Researcher: The binder covers a helix of the target and the strand and loops beside it. The target is UPF0102 protein EIZ39_02500, from Bacillota.

Target sequence: MSSVQRGRYGEDTAVRFLQDRDYLILDRNVRLLRYEVDVVAQKDNTIIFIEIKARTNEGFGKGVEYVTVAKQKKLIRTACLYLKQHSLEHYLIRFDVISITLDSTNGTAKKIEHYINAFEVG

Starting minibinder, 74 residues: MEEEIENPKAYIFIEKQEDGTYELFVMASNRLFSIEITKEEAEEIKKKPLRVKLENGTRLIVDLPKQRVIIIEN

The two are predicted to dock like this:
Amino acid sequence: MSSVQRGRYGEDTAVRFLQDRDYLILDRNVRLLRYEVDVVAQKDNTIIFIEIKARTNEGFGKGVEYVTVAKQKKLIRTACLYLKQHSLEHYLIRFDVISITLDSTNGTAKKIEHYINAFEVG
Amino acid sequence: MEEEIENPKAYIFIEKQEDGTYELFVMASNRLFSIEITKEEAEEIKKKPLRVKLENGTRLIVDLPKQRVIIIEN
Repeated sequence: MSSVQRGRYGEDTAVRFLQDRDYLILDRNVRLLRYEVDVVAQKDNTIIFIEIKARTNEGFGKGVEYVTVAKQKKLIRTACLYLKQHSLEHYLIRFDVISITLDSTNGTAKKIEHYINAFEVG
Repeated sequence: MEEEIENPKAYIFIEKQEDGTYELFVMASNRLFSIEITKEEAEEIKKKPLRVKLENGTRLIVDLPKQRVIIIEN
């Protein structure tokens, strides 16, 4: 499985995971200027911007730790632009990470970890 | 009487739009405030806090260099 195929499988897996938990998927693979976000979802009065990390070896906690300050700033800017473009400014905002560990032999999801509020603004 | 003056941690940036206008974005307290500002205001905020008033009466005192905002609501 190529890195592109792993990314797409990971994204599909995360979307199903979220839908099973009553998240409404608003958008996927959003690109605004030079910024991007993997999934935009809504639950209740909150819009959630989600980064998906998929890999073949386990890295406990590494998904959360790998969202660098620079990446956090990019995600925040993407969220601001997205919210304005879609007239969603009145919602609350949240940033999550979903980490997916894939089985290296068959490429299926072995473990899914959802880090709610993976980072906060400021 | 419920006015709340806060100095929360914020993420503040200005984006020049394709139509040549400037938009000030302030994300604080899990909320987004966005306001169109003039080119002169976009230059002024680099040096001193900018005071803006939203249509709903909310006022912001935005300190871009320090990444701080005071939100005053009715």

How do they meet?

Modeller: The binder's sheet lies across the target helix spanning Lys73 to Lys84, and a binder loop meets the strand carrying target Ile93. All structures and outcomes here are computed, not measured. Each mutant is compared with the reference, the best binder so far.

Researcher: Is A10K, R31S, L32E predicted to improve on the starting design?

Modeller: No, it is a large step backward, with no reliable complex. Binder Ala10 and Arg31 only graze the target, but strand residue Leu32 rests on target Cys80 and Leu83. A charge probably suits that nonpolar spot poorly, though the mutations are not separated.

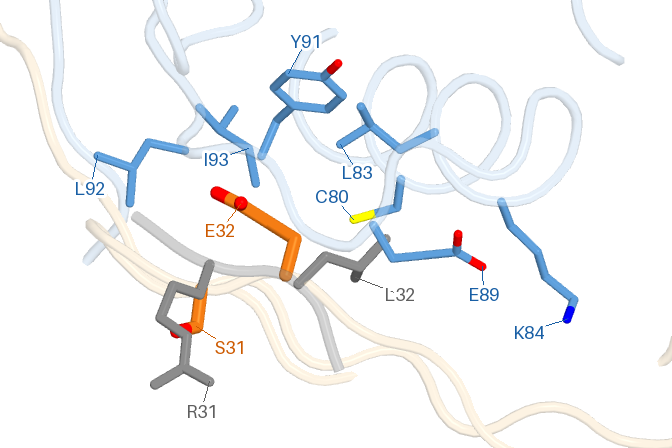
L32E and R31S, laid onto the earlier pose near target Cys80, Leu83 and Ile93, with old side chains gray, new ones orange and target residues blue. In every panel, a dashed line is a polar contact in that particular model; only those that persist from model to model count as bonds in the text.

Researcher: Which is predicted to bind more tightly, F13W, E23Q, F25S or the reference?

Modeller: The reference, by far; the mutant finds no convincing placement. In the binder's sheet, Phe13 touches target Arg77 and Cys80, Phe25 covers Cys80, Leu81 and Lys84, and Glu23 forms a salt bridge with Lys84. Serine removes a broad nonpolar face and glutamine a charge, while tryptophan adds bulk. Any could contribute.

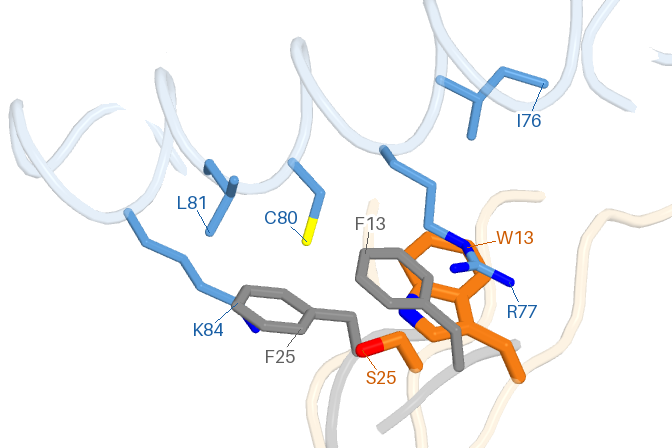
F13W and F25S near target Arg77, Cys80, Leu81 and Lys84.

Researcher: Is F13Y, F25G expected to keep, gain or lose binding?

Modeller: Likely to lose a great deal, with no dependable pose. Tyrosine preserves the ring at binder position 13, whereas glycine strips away the one covering target Leu81 and tends to weaken strands. I suspect the glycine more.

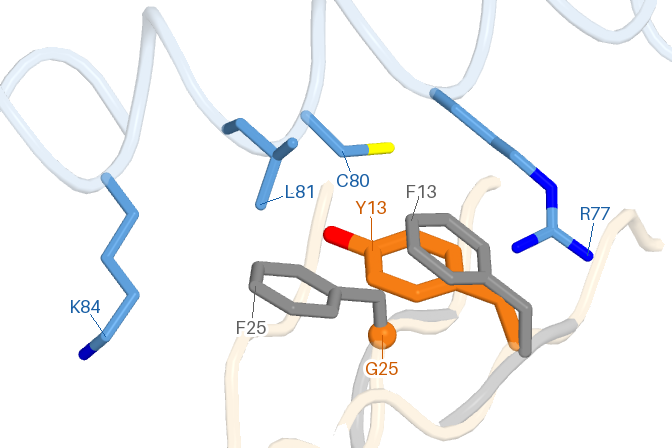
F13Y and F25G, laid onto the earlier pose near target Arg77, Cys80 and Leu81.

Researcher: Do the predictions make F13R, L32F an improvement?

Modeller: No, it is far worse, and the docking is uncertain. Arginine would put a positive charge beside target Arg77, and phenylalanine may be too bulky for leucine's place against target Cys80 and Leu83.

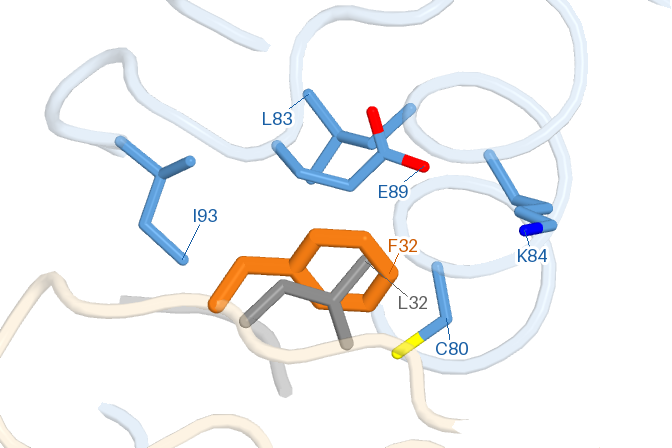
L32F near target Cys80, Leu83 and Ile93.

Researcher: Compare Y11F, E15F with the reference: which has the stronger predicted binding?

Modeller: The mutant, which becomes the reference. Both positions lie on the binder's second strand. Phe11 loses tyrosine's hydrogen bond to target Arg77 but stays against Lys73, Ile76 and Arg77. Where Glu15 hardly reached the target, Phe15 settles on its Leu33 and Leu81. The added nonpolar contact plausibly helps, though credit belongs to the pair.

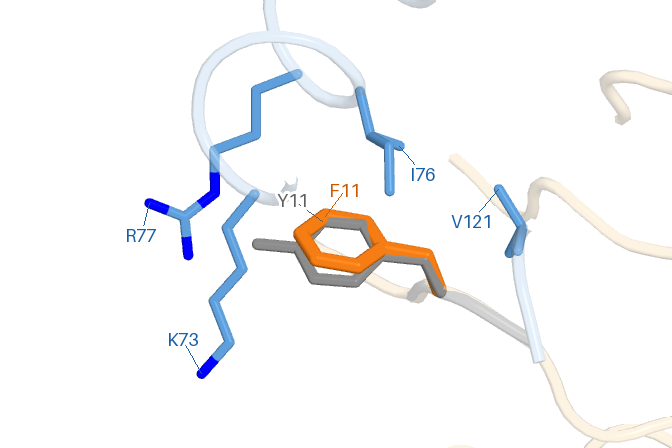
Y11F near target Lys73, Ile76 and Arg77.

Researcher: What is the expected effect of F13E, S29Q, N30R on binding?

Modeller: Likely to keep it, so the reference stays. Binder Glu13 gives up target Cys80 but forms a salt bridge with Arg77. In the binder's loop, Gln29 brushes target Val121, while Arg30 retains the backbone hydrogen bond to Ile93 and adds contact with Leu92. Target Cys80 also gains binder Phe11 and loses Met27. Gains and losses may cancel.

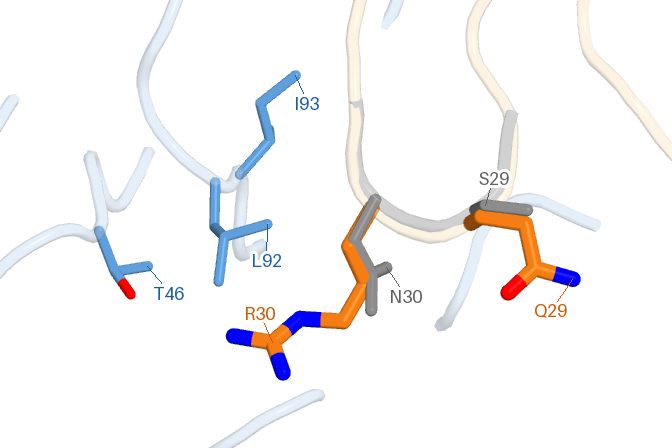
N30R and S29Q near target Thr46, Leu92 and Ile93.

Researcher: Is F13E, N30R by itself a predicted improvement?

Modeller: No, roughly equal, and it is not kept. The salt bridge to target Arg77 and the Leu92 contact recur, while binder Phe15 shifts from target Leu33 to Arg77. Leaving out S29Q makes little difference, suggesting it is close to neutral.

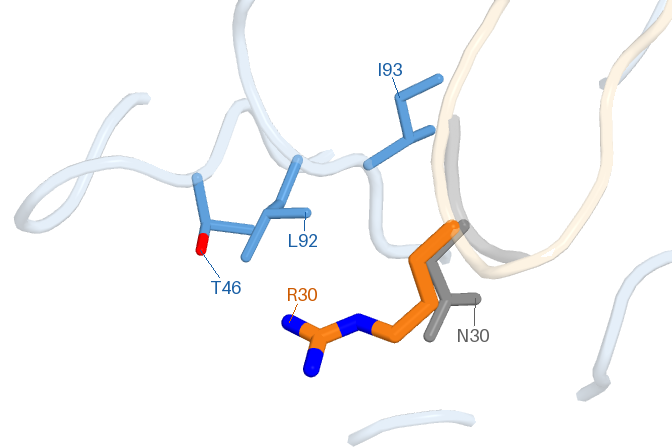
N30R near target Thr46, Leu92 and Ile93.

Researcher: Which should bind more tightly in the model, S29Q, S34Y, L64F or the reference?

Modeller: The reference, by a wide margin. On the binder's fourth strand, Tyr34 leans on target Lys84, which serine only skimmed. Positions 29 and 64 make no lasting target contact before or after. The contacts do not explain the loss; Phe64 might disturb the binder's own fold.

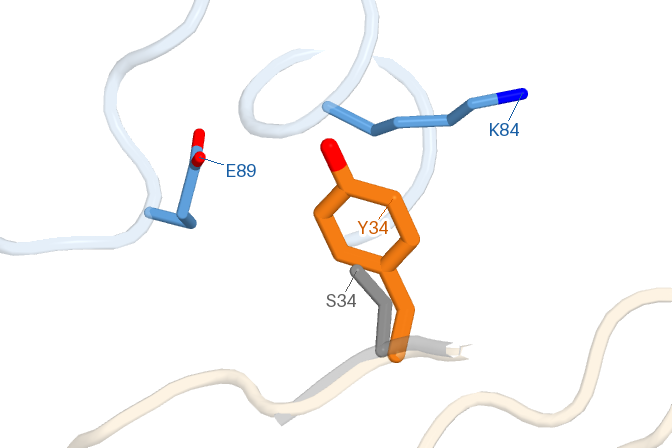
S34Y near target Lys84 and Glu89.

Researcher: Should we expect A10V, S34R to keep, gain or lose binding?

Modeller: Likely to lose it heavily. Binder Arg34 forms a salt bridge with target Glu89 but also sits against the positive Lys84, so repulsion may outweigh the attraction. Val10, in a binder loop, merely trades a faint touch on target Val121 for one on Gly122, though an effect on the loop remains possible.

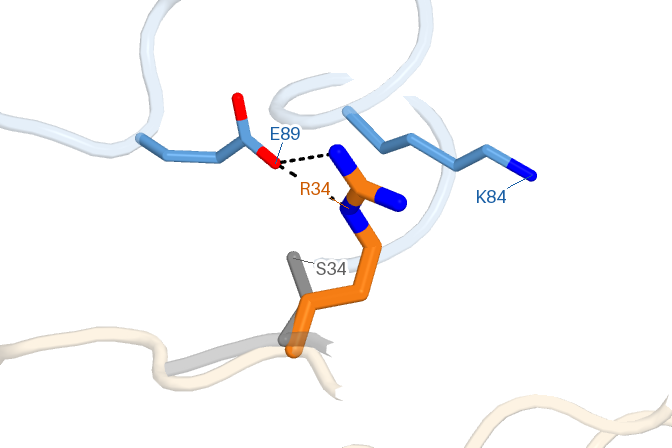
S34R near target Lys84 and Glu89.

Researcher: Is F11Y, F25D, M27I modelled as an improvement?

Modeller: No, it falls far behind, without a trustworthy complex. Tyr11 restores the binder's starting residue, but aspartate puts a charge where Phe25 covers target Cys80 and Leu81. Binder Met27, on the same strand, reaches target Ile76, Cys80, Ile93, Phe95 and Val121, a span that shorter, branched isoleucine may not manage.

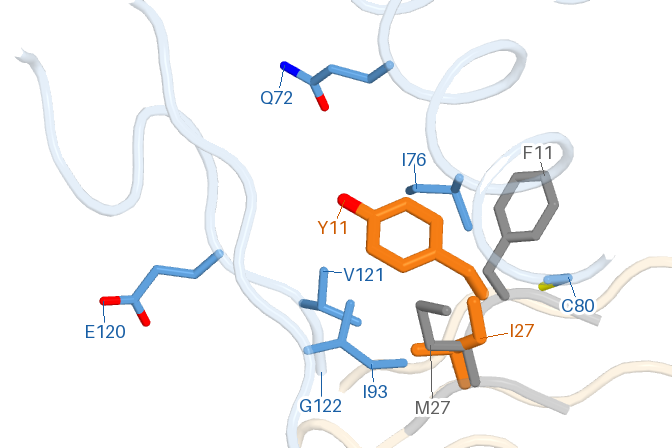
M27I and F11Y near target Ile76, Cys80, Ile93 and Val121.

Researcher: Between K9E, F13Y, M27F and the reference, which is the tighter predicted binder?

Modeller: The reference, by a long way. Binder Phe27 keeps target Ile93, Phe95 and Val121 but loses Ile76 and Cys80. Tyr13 swaps target Cys80 for Leu81, and Glu9 nearly lets go of Gly122, which lysine lay against. A rigid ring may fit less well than flexible methionine, but all three mutations shed contacts.

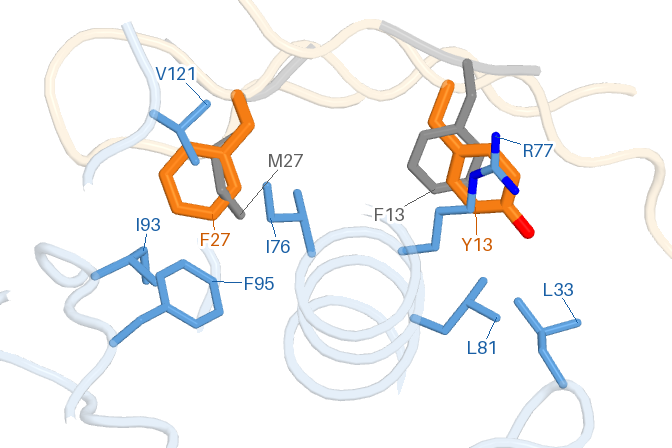
M27F and F13Y near target Ile76, Arg77, Ile93 and Phe95.

Researcher: How is binding expected to change with F25W, R31H?

Modeller: Likely to drop sharply; no credible pose emerges. Binder Arg31 has only glancing contact with target Leu92 and Ile93, so suspicion falls more on tryptophan, which may be too large for the place between target Cys80, Leu81 and Lys84.

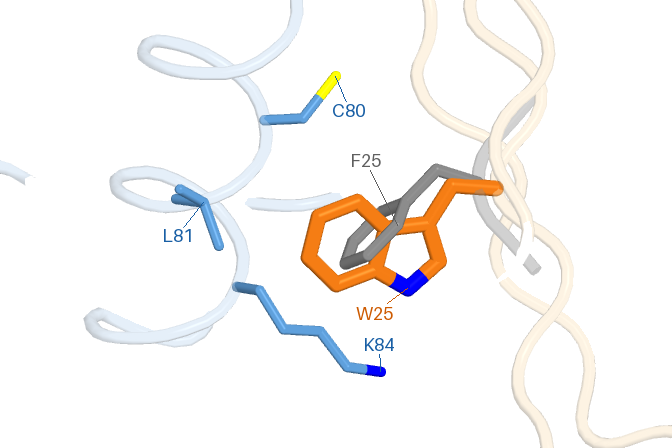
F25W near target Cys80, Leu81 and Lys84.

Researcher: Does F25L, N30P come out ahead in the predictions?

Modeller: No, far behind, and it cannot be placed reliably. Leucine offers the target helix less surface than phenylalanine. Proline lacks a backbone NH and constrains the binder loop, which could disrupt the hydrogen bond to target Ile93. Either might be responsible.

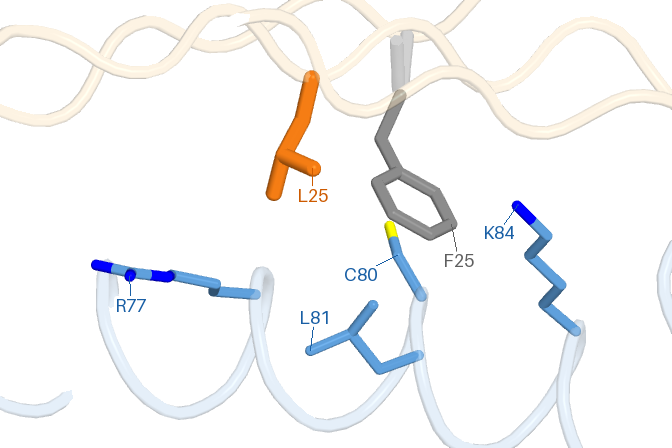
F25L near target Cys80, Leu81 and Lys84.

Researcher: Which do the predictions favor for binding, F13A, F15P or the reference?

Modeller: The reference, strongly; the mutant's position is unresolved. The binder loses one ring against target Arg77 and Cys80 and another against Leu33 and Leu81. Proline probably distorts the strand as well.

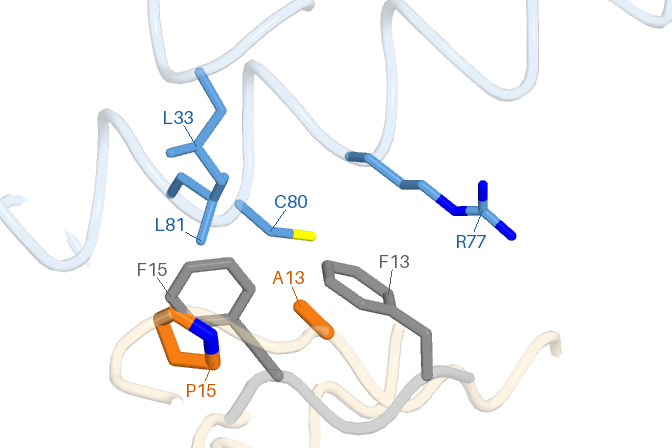
F13A and F15P, laid onto the earlier pose near target Leu33, Arg77, Cys80 and Leu81.

Researcher: Is E23V, N30R, S34Y expected to keep, gain or lose binding?

Modeller: Likely to gain, and it becomes the reference. Binder Val23 replaces the salt bridge to target Lys84 with nonpolar contact. Tyr34 also lies against Lys84, and now touches and hydrogen-bonds to target Glu89. Arg30 adds target Leu92 and keeps the backbone bond to Ile93. Lysine's long carbon stem seems a useful packing surface. Still, N30R and S34Y both appear in mutants that fail to improve, so the gain belongs to this combination.

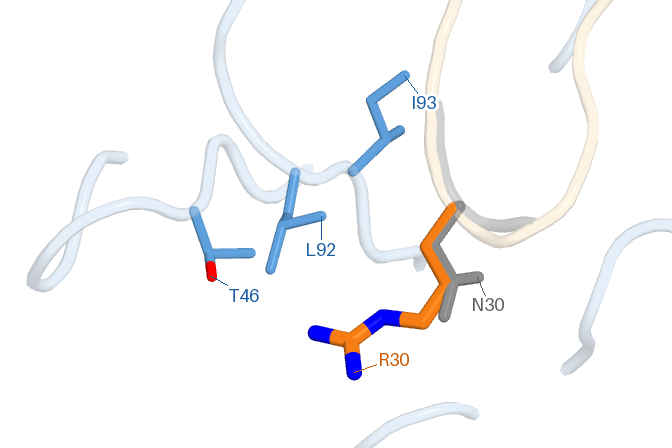
N30R near target Thr46, Leu92 and Ile93.

Researcher: Is F11W, F15I, R31E predicted to improve on that?

Modeller: No, it is a large step backward. Binder Trp11 loses target Arg77, Ile15 loses Leu33, Glu31 loses a faint touch on Leu92, and Met27 slips off Phe95. One larger and one smaller side chain apparently fit worse than the two phenylalanines, though the charge reversal may also matter.

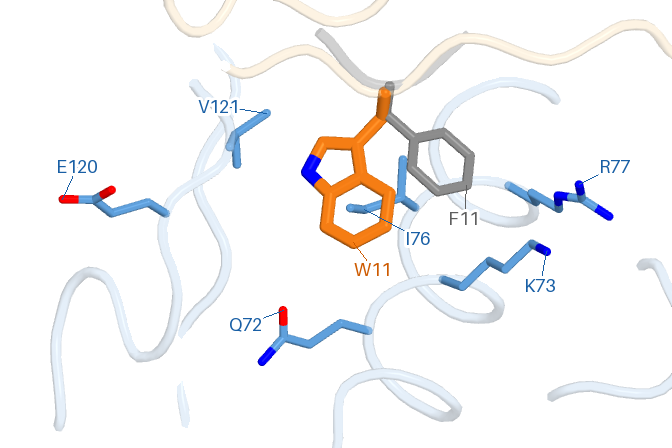
F11W near target Lys73, Ile76 and Arg77.

Researcher: Which design is best overall?

Modeller: The one carrying Y11F, E15F, E23V, N30R and S34Y. It is predicted to bind far better than the starting design, with a confidently modelled interface.

Final sequence: MEEEIENPKAFIFIFKQEDGTYVLFVMASRRLFYIEITKEEAEEIKKKPLRVKLENGTRLIVDLPKQRVIIIEN

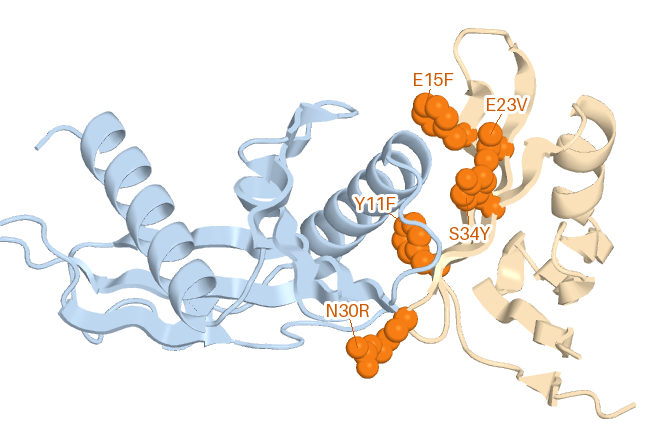
The whole final complex, with the target pale blue, the binder pale orange and side chains that differ from the start as orange spheres.

Researcher: What does this target want from a binder?

Modeller: The predictions favor broad nonpolar cover of its helix. Binder phenylalanines at 11, 13, 15 and 25 cover the stretch from target Lys73 to Lys84, and Phe15 also reaches Leu33. Flexible Met27 bridges that helix and target Ile93, Phe95 and Val121, while Leu32 sits on Cys80 and Leu83. Every mutant altering binder position 25, 27 or 32 fares much worse, although always with other mutations present. Position 13 is less strict, accepting glutamate opposite target Arg77 when Arg30 accompanies it.

At the edges, the predictions favor binder Val23 and Tyr34 around target Lys84 and Glu89, together with Arg30 on Leu92 and an intact backbone hydrogen bond to Ile93. They argue, tentatively, against charges on the nonpolar center, arginine beside target Arg77 or Lys84, tryptophan in place of the fitted rings, and glycine or proline in the contacting strands and loop.